Reading side-chain swaps in a minibinder for a DUF1844 protein

The target is a DUF1844 domain-containing protein from unclassified Planctomycetota.

Target sequence: MAAREEEEKKKEAAEEPGREGPLPQGSLGALINMLTTQALFALGFLQIKGEEPREPDLNLARYNIDMLQALQEKTKGNLTAEEQKLLKNTLSELQMGYVSLANQLSAQQEG

Starting binder sequence: SEEEEKLRRRLRRYKRLRMLLRILSTQFSFAAEDSDDDDSEEDSDEEDEFAQFLEELIRQIERALEDRDGDPPSPIEVDEDFVRWFFFFPPN

This is the structural model for those sequences.
Amino acid sequence: MAAREEEEKKKEAAEEPGREGPLPQGSLGALINMLTTQALFALGFLQIKGEEPREPDLNLARYNIDMLQALQEKTKGNLTAEEQKLLKNTLSELQMGYVSLANQLSAQQEG
Amino acid sequence: SEEEEKLRRRLRRYKRLRMLLRILSTQFSFAAEDSDDDDSEEDSDEEDEFAQFLEELIRQIERALEDRDGDPPSPIEVDEDFVRWFFFFPPN
Repeated sequence: MAAREEEEKKKEAAEEPGREGPLPQGSLGALINMLTTQALFALGFLQIKGEEPREPDLNLARYNIDMLQALQEKTKGNLTAEEQKLLKNTLSELQMGYVSLANQLSAQQEG
Repeated sequence: SEEEEKLRRRLRRYKRLRMLLRILSTQFSFAAEDSDDDDSEEDSDEEDEFAQFLEELIRQIERALEDRDGDPPSPIEVDEDFVRWFFFFPPN
């Protein structure tokens, strides 16, 4: 009886990613998305539902943005058109989000 | 005035939502375009859970941007299971 309990309680086939759909193939796009997502959380754009709000972490956001910039530089000349567009647009928006948040936080602390 | 300060705060929140929307739209476009076999364009589903999640989140943000009377949300909440599944981001 309990032997089927894992399967019945199974997170709906979350066991084996053989269904392919949930895990992207390891690729440059997946790497860019992962770093972008980390930056989005650090900038306070995203929050995990049900968790306590996290304070924005400008240092962590900058760290991930710097990694994306290094990636852009090291892959120059070796990207597909779509990869280049993804990386360029993402960096541009993340940088603007970083500056906007930094300015907002400075204004809140101005005393 | 106090009314002007409230308006400026709302405008900053809208600006943040627009930035997020642009980033997510870029990710969505890349996910849909990068998967060439997704050409069947069948609205059924099965095609990409990550792209479907992005589309749903984008629509939520678009609705928030259209509601000028509401207070725009910031941050946007996402499911913990999604983070583990789609972004490979270790939650803390």

Nothing here is measured: every structure and every outcome is a computed prediction.

Q: I'm tempted to skip the binder swap V to I at position 78. Would I miss a better binder?

A: No, predicted binding is about the same, so the starting design remains the running best. This strand residue trades side-chain contact with target F41 for L46 but keeps its backbone hydrogen bonds to target Q47 and K49, which may be what matters most.

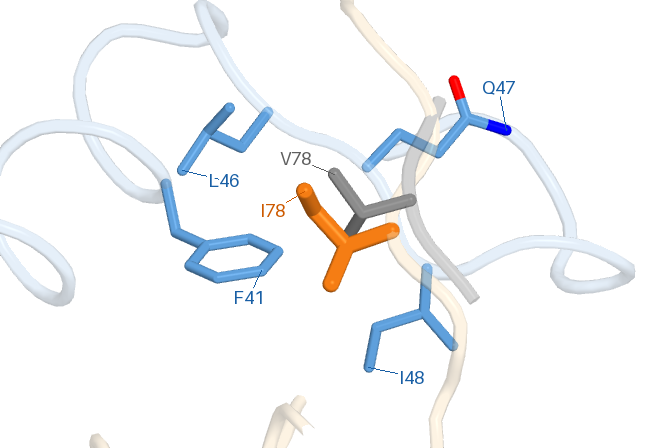
V to I at position 78 near target F41, L46, Q47 and I48, with the old side chain gray, the new one orange and target residues blue. The close-ups each come from a single predicted structure, whose polar contacts are dashed; a bond that most other predictions lack is treated as absent in the text.

Q: What consequence does P to D at position 75 have for binding?

A: Essentially none is predicted, and the swap is dropped. In this loop, proline lies against target F45, L46 and Q47. Aspartate loses only the L46 contact, which appears dispensable.

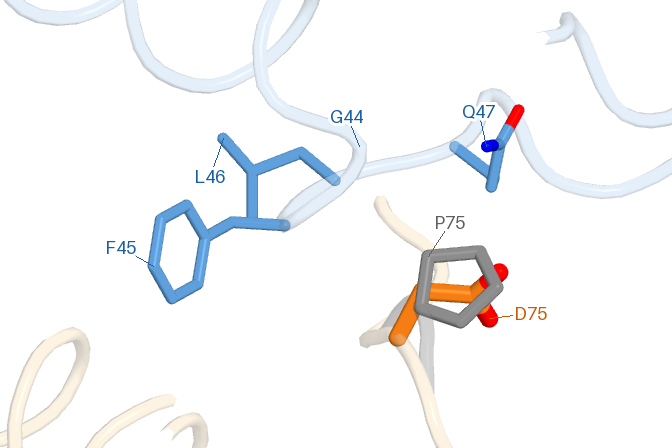
P to D at position 75, with target G44, F45, L46 and Q47.

Q: Does combining Q to K at position 27, I to L at position 76 and D to A at position 79 reduce affinity?

A: Yes, predicted affinity falls sharply, and none is kept. Beforehand, binder Q27 hydrogen bonds to target N33, binder I76 pairs with the backbone of target F45 and Q47, and binder D79 grazes target K49. The variant cannot be placed reliably, so its contacts cannot identify a culprit.

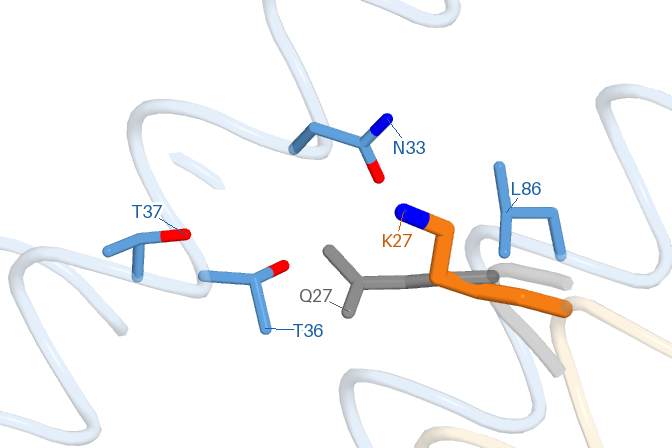
Q to K at position 27, with target N33, T36, T37 and L86.

Q: Is the trial of L to F at position 20, E to D at position 49 and F to R at position 88 sorted as stronger, weaker or unchanged?

A: Weaker, by prediction, so it is discarded. Binder F20, in the first helix, still meets target L40, F45 and L46, but neighbouring binder M19 loses target F45. Binder D49 gives up a faint contact with target P22, and loop residue 88 moves from target M34 to L23. Crowding at 20 or losing the ring at 88 could be responsible.

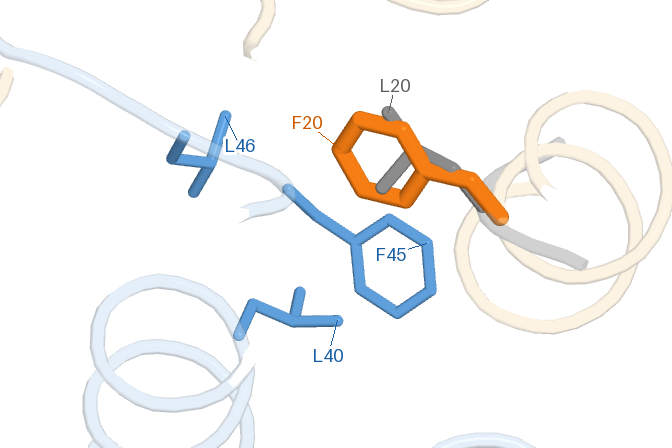
L to F at position 20, with target L40, F45 and L46.

Q: How would you characterise the impact of M to S at position 19 on the bound state?

A: The modelled bound state is greatly destabilised, and methionine stays. From the first helix it rests on target F45, M96 and G97, whereas the serine variant has no dependable placement. Serine is probably too small and polar for this largely hydrophobic patch.

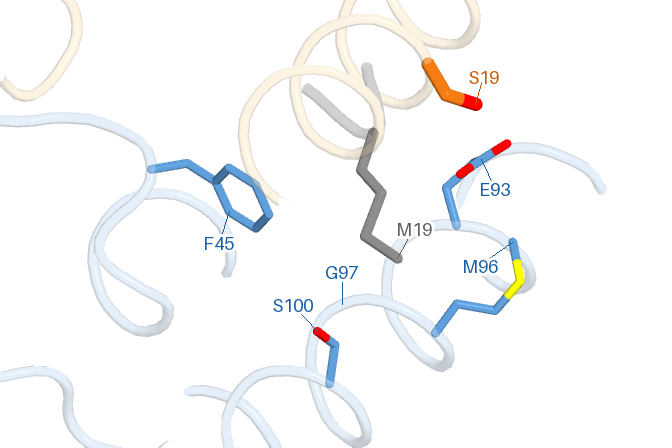
M to S at position 19, overlaid on the earlier pose, with target F45, E93, M96, G97 and S100.

Q: Would I miss a better binder by skipping the trial of M to T at position 19, E to N at position 77 and W to E at position 85?

A: No, it is expected to bind about equally, and the running best stands. Binder T19 contacts target F45 and E93, perhaps helped by the methyl group that serine lacks. Binder N77 retains target K49, while position 85 exchanges target R19 and P22 for a brush with L23. Binder R16 shifts its hydrogen bonding from the backbone of target L43 and G44 to Q104.

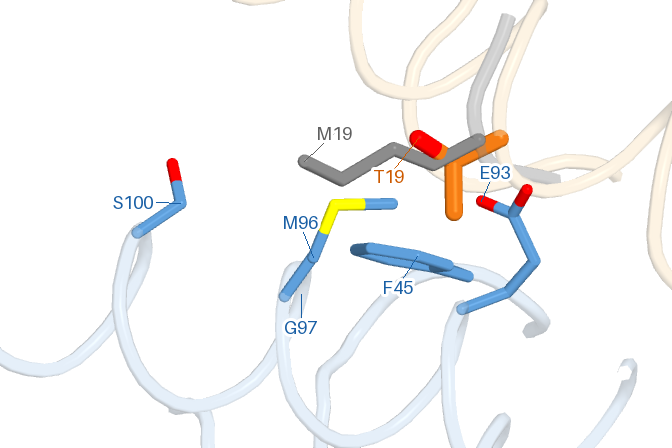
M to T at position 19, with target F45, E93, M96, G97 and S100.

Q: What happens to binding with M to I at position 19, F to Y at position 30 and D to E at position 79?

A: Predicted binding becomes stronger, and all three enter the running best. Binder I19 lies against target F45, E93 and M96, and binder Y30 keeps its predecessor's contacts with target G29, E82, E83 and L86. The longer binder E79 forms a salt bridge with target K49, which aspartate hardly reaches. Binder R12 and R16 also engage target Q104, with R16 leaving target L43 and G44. The salt bridge plausibly helps, but no swap is isolated.

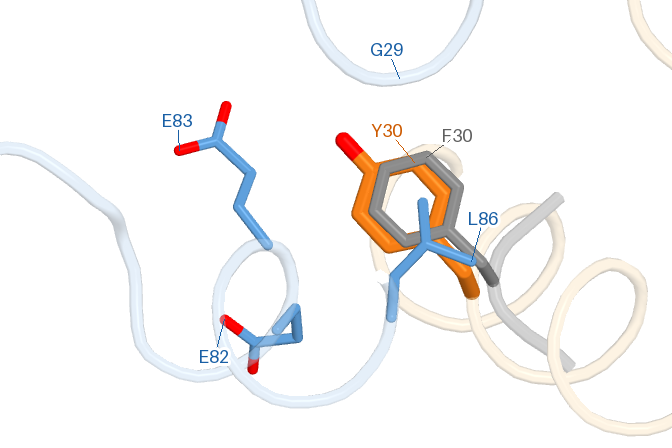
F to Y at position 30, with target G29, E82, E83 and L86.

Q: Is affinity reduced by R to Y at position 12, P to T at position 75 and I to D at position 76?

A: Yes, computed affinity decreases, and the swaps are dropped. Binder Y12 adds target S100 and L101 to its Q104 contact, but the binder shifts, T75 and D76 disengage, and binder V78 loses its backbone bond to target Q47. Aspartate is a poor strand former, so it may loosen the pairing.

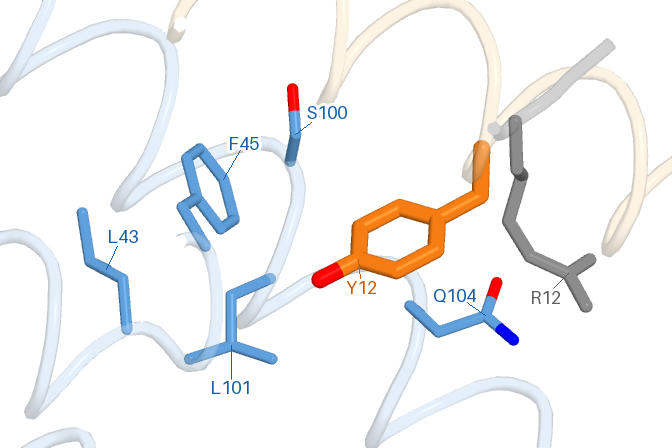
R to Y at position 12, with target L43, F45, S100, L101 and Q104.

Q: Stronger, weaker or no change: which bin takes R to K at position 16, I to L at position 23 and F to E at position 50?

A: A weaker binder is predicted, so nothing carries forward. Binder K16 retains target F45 and Q104, binder L23 adds target T90 to L40, E93 and L94, and binder E50 gains a hydrogen bond to target N33. Binder F86 loses target T37, but the contacts offer no clear explanation.

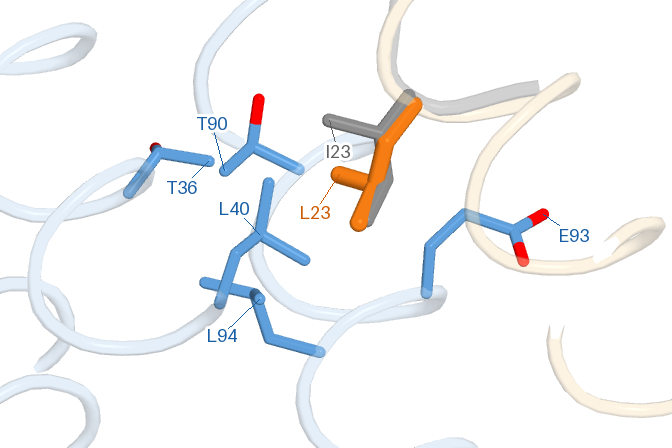
I to L at position 23, with target T36, L40, T90, E93 and L94.

Q: How does P to G at position 75 affect the bound state?

A: It is stabilised in the prediction, and G75 joins the running best. Where proline presses on target F45, L46 and Q47, glycine only skims target G44, F45 and Q47. Contacts do not explain the gain; a more flexible loop may let the adjoining strand settle.

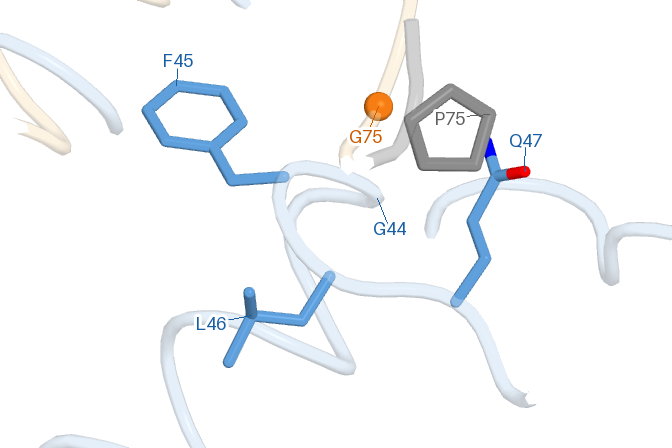
P to G at position 75, with target G44, F45, L46 and Q47.

Q: Suppose I leave out F to L at position 87. Am I missing a better binder?

A: No, modelled binding is similar, and phenylalanine stays. Both side chains reach from this loop to target Q38 and F41, suggesting that an aromatic ring is optional.

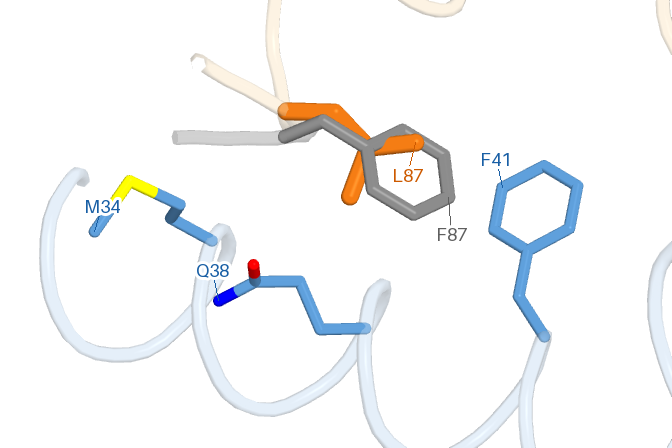
F to L at position 87, with target M34, Q38 and F41.

Q: What does E to G at position 42 do to binding?

A: Predicted binding hardly changes, and the swap is not kept. Neither residue makes lasting contact with the target from this loop, which probably explains the indifference.

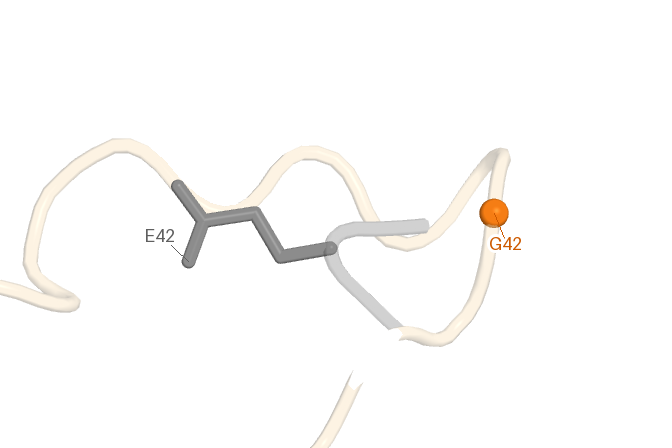
E to G at position 42, with the old binder overlaid on the new pose and no target residue close enough to draw.

Q: Do E to D at position 46, E to L at position 79 and F to L at position 87 together lower affinity?

A: Yes, expected affinity drops steeply, and the running best stands. Binder D46 loses a slight contact with target E20, and binder L79 cannot form the salt bridge to target K49. The binder shifts: its L87 now meets target T37 and L46, and its R12 and R16 lose their hydrogen bonds to target Q104. Since the swap at 87 is tolerated alone, suspicion falls on the others or on the combination.

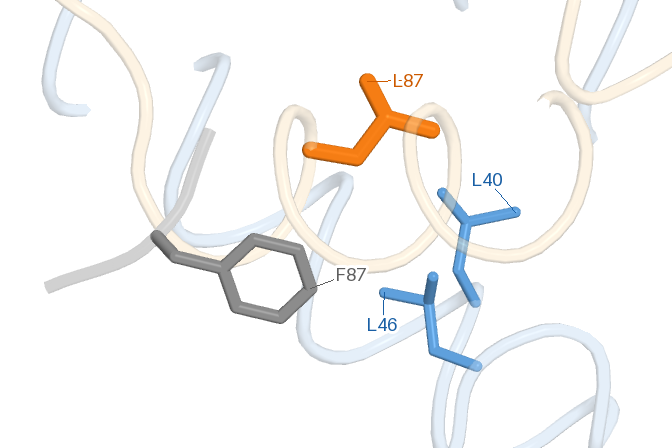
F to L at position 87, with target L40 and L46 and the old binder overlaid on the new pose.

Q: Where would you sort E to D at position 46, I to V at position 76 and E to F at position 79: stronger, weaker or unchanged?

A: Far weaker, by prediction, and all are discarded. The binder shifts and none of the three residues holds steady contact, which removes the backbone bonds from position 76 to target F45 and Q47 and the salt bridge to target K49. Like the previous trial, this one both shortens binder E46 and removes the charge at 79, so those effects cannot be separated.

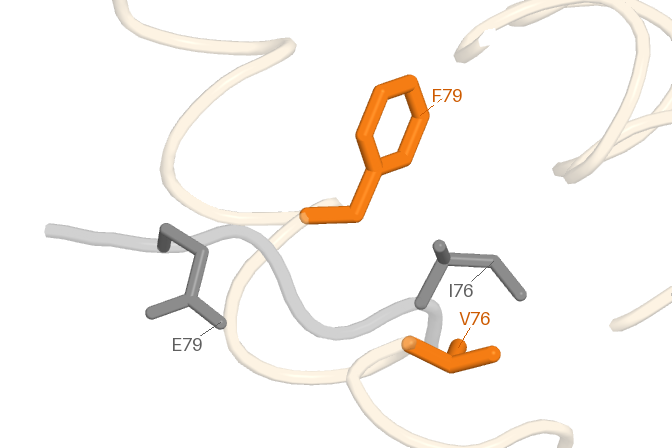
I to V at position 76 and E to F at position 79, with the old binder overlaid on the new pose and no target residue close enough to draw.

Q: How would you describe the bound state after F to Y at position 87?

A: Its computed stability is about the same, and the swap is dropped. Tyrosine contacts target N33 instead of Q38 and F41, and binder F88 loses target M34. This loop seems to tolerate rearrangement.

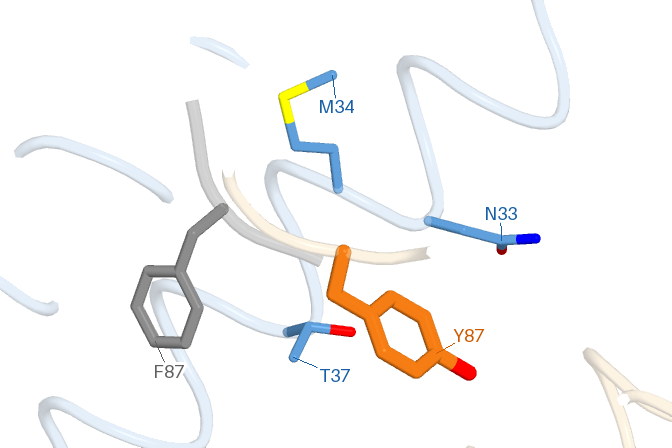
F to Y at position 87, with target N33, M34 and T37 and the old binder overlaid on the new pose.

Q: I'm inclined to pass over F to H at position 87. Would that cost me a better binder?

A: No, predicted binding is much the same, and phenylalanine remains. Histidine keeps target Q38 and F41, although binder F88 again loses target M34. A more polar ring appears acceptable here.

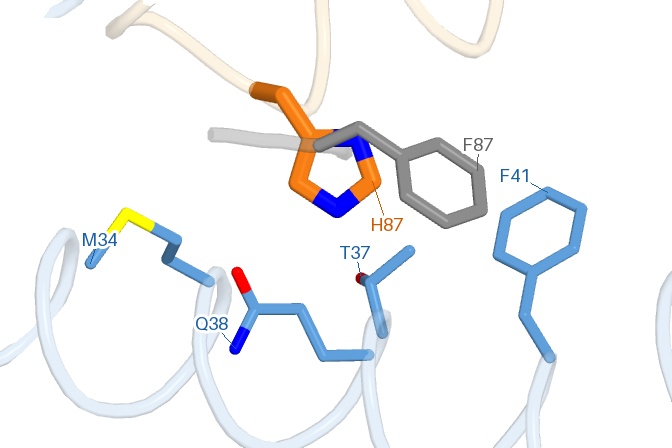
F to H at position 87, with target M34, T37, Q38 and F41.

The best design overall carries M to I at position 19, F to Y at position 30, P to G at position 75 and D to E at position 79. It is predicted to bind better than the start, with a confidently modelled interface.

Final sequence: SEEEEKLRRRLRRYKRLRILLRILSTQFSYAAEDSDDDDSEEDSDEEDEFAQFLEELIRQIERALEDRDGDPPSGIEVEEDFVRWFFFFPPN

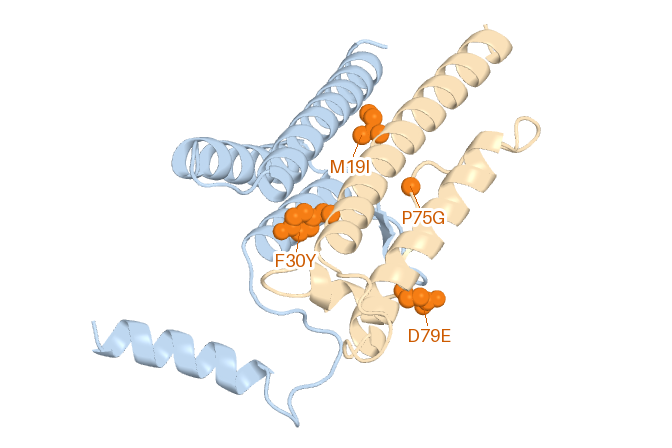
The final complex, with the target pale blue, the binder pale orange and side chains that differ from the start as orange spheres.

The predictions favor a binder helix that lays hydrophobic I19, L20 and I23 across target L40, F45, L46, L94 and M96. Around them, binder R12 and R16 hydrogen bond to target Q104, binder R22 pairs with target E93, binder Q27 bonds to target N33, and a ring at position 30 covers target L86. They also favor a strand at binder positions 76 to 78 paired with the target backbone, flanked by glycine at 75 and a glutamate at 79 that reaches target K49. Binder positions 42 and 87 appear permissive.

The clearest thing to avoid is serine at position 19. With less certainty, since these swaps come only in groups, the predictions also disfavor replacing binder I76 or removing the negative charge at position 79.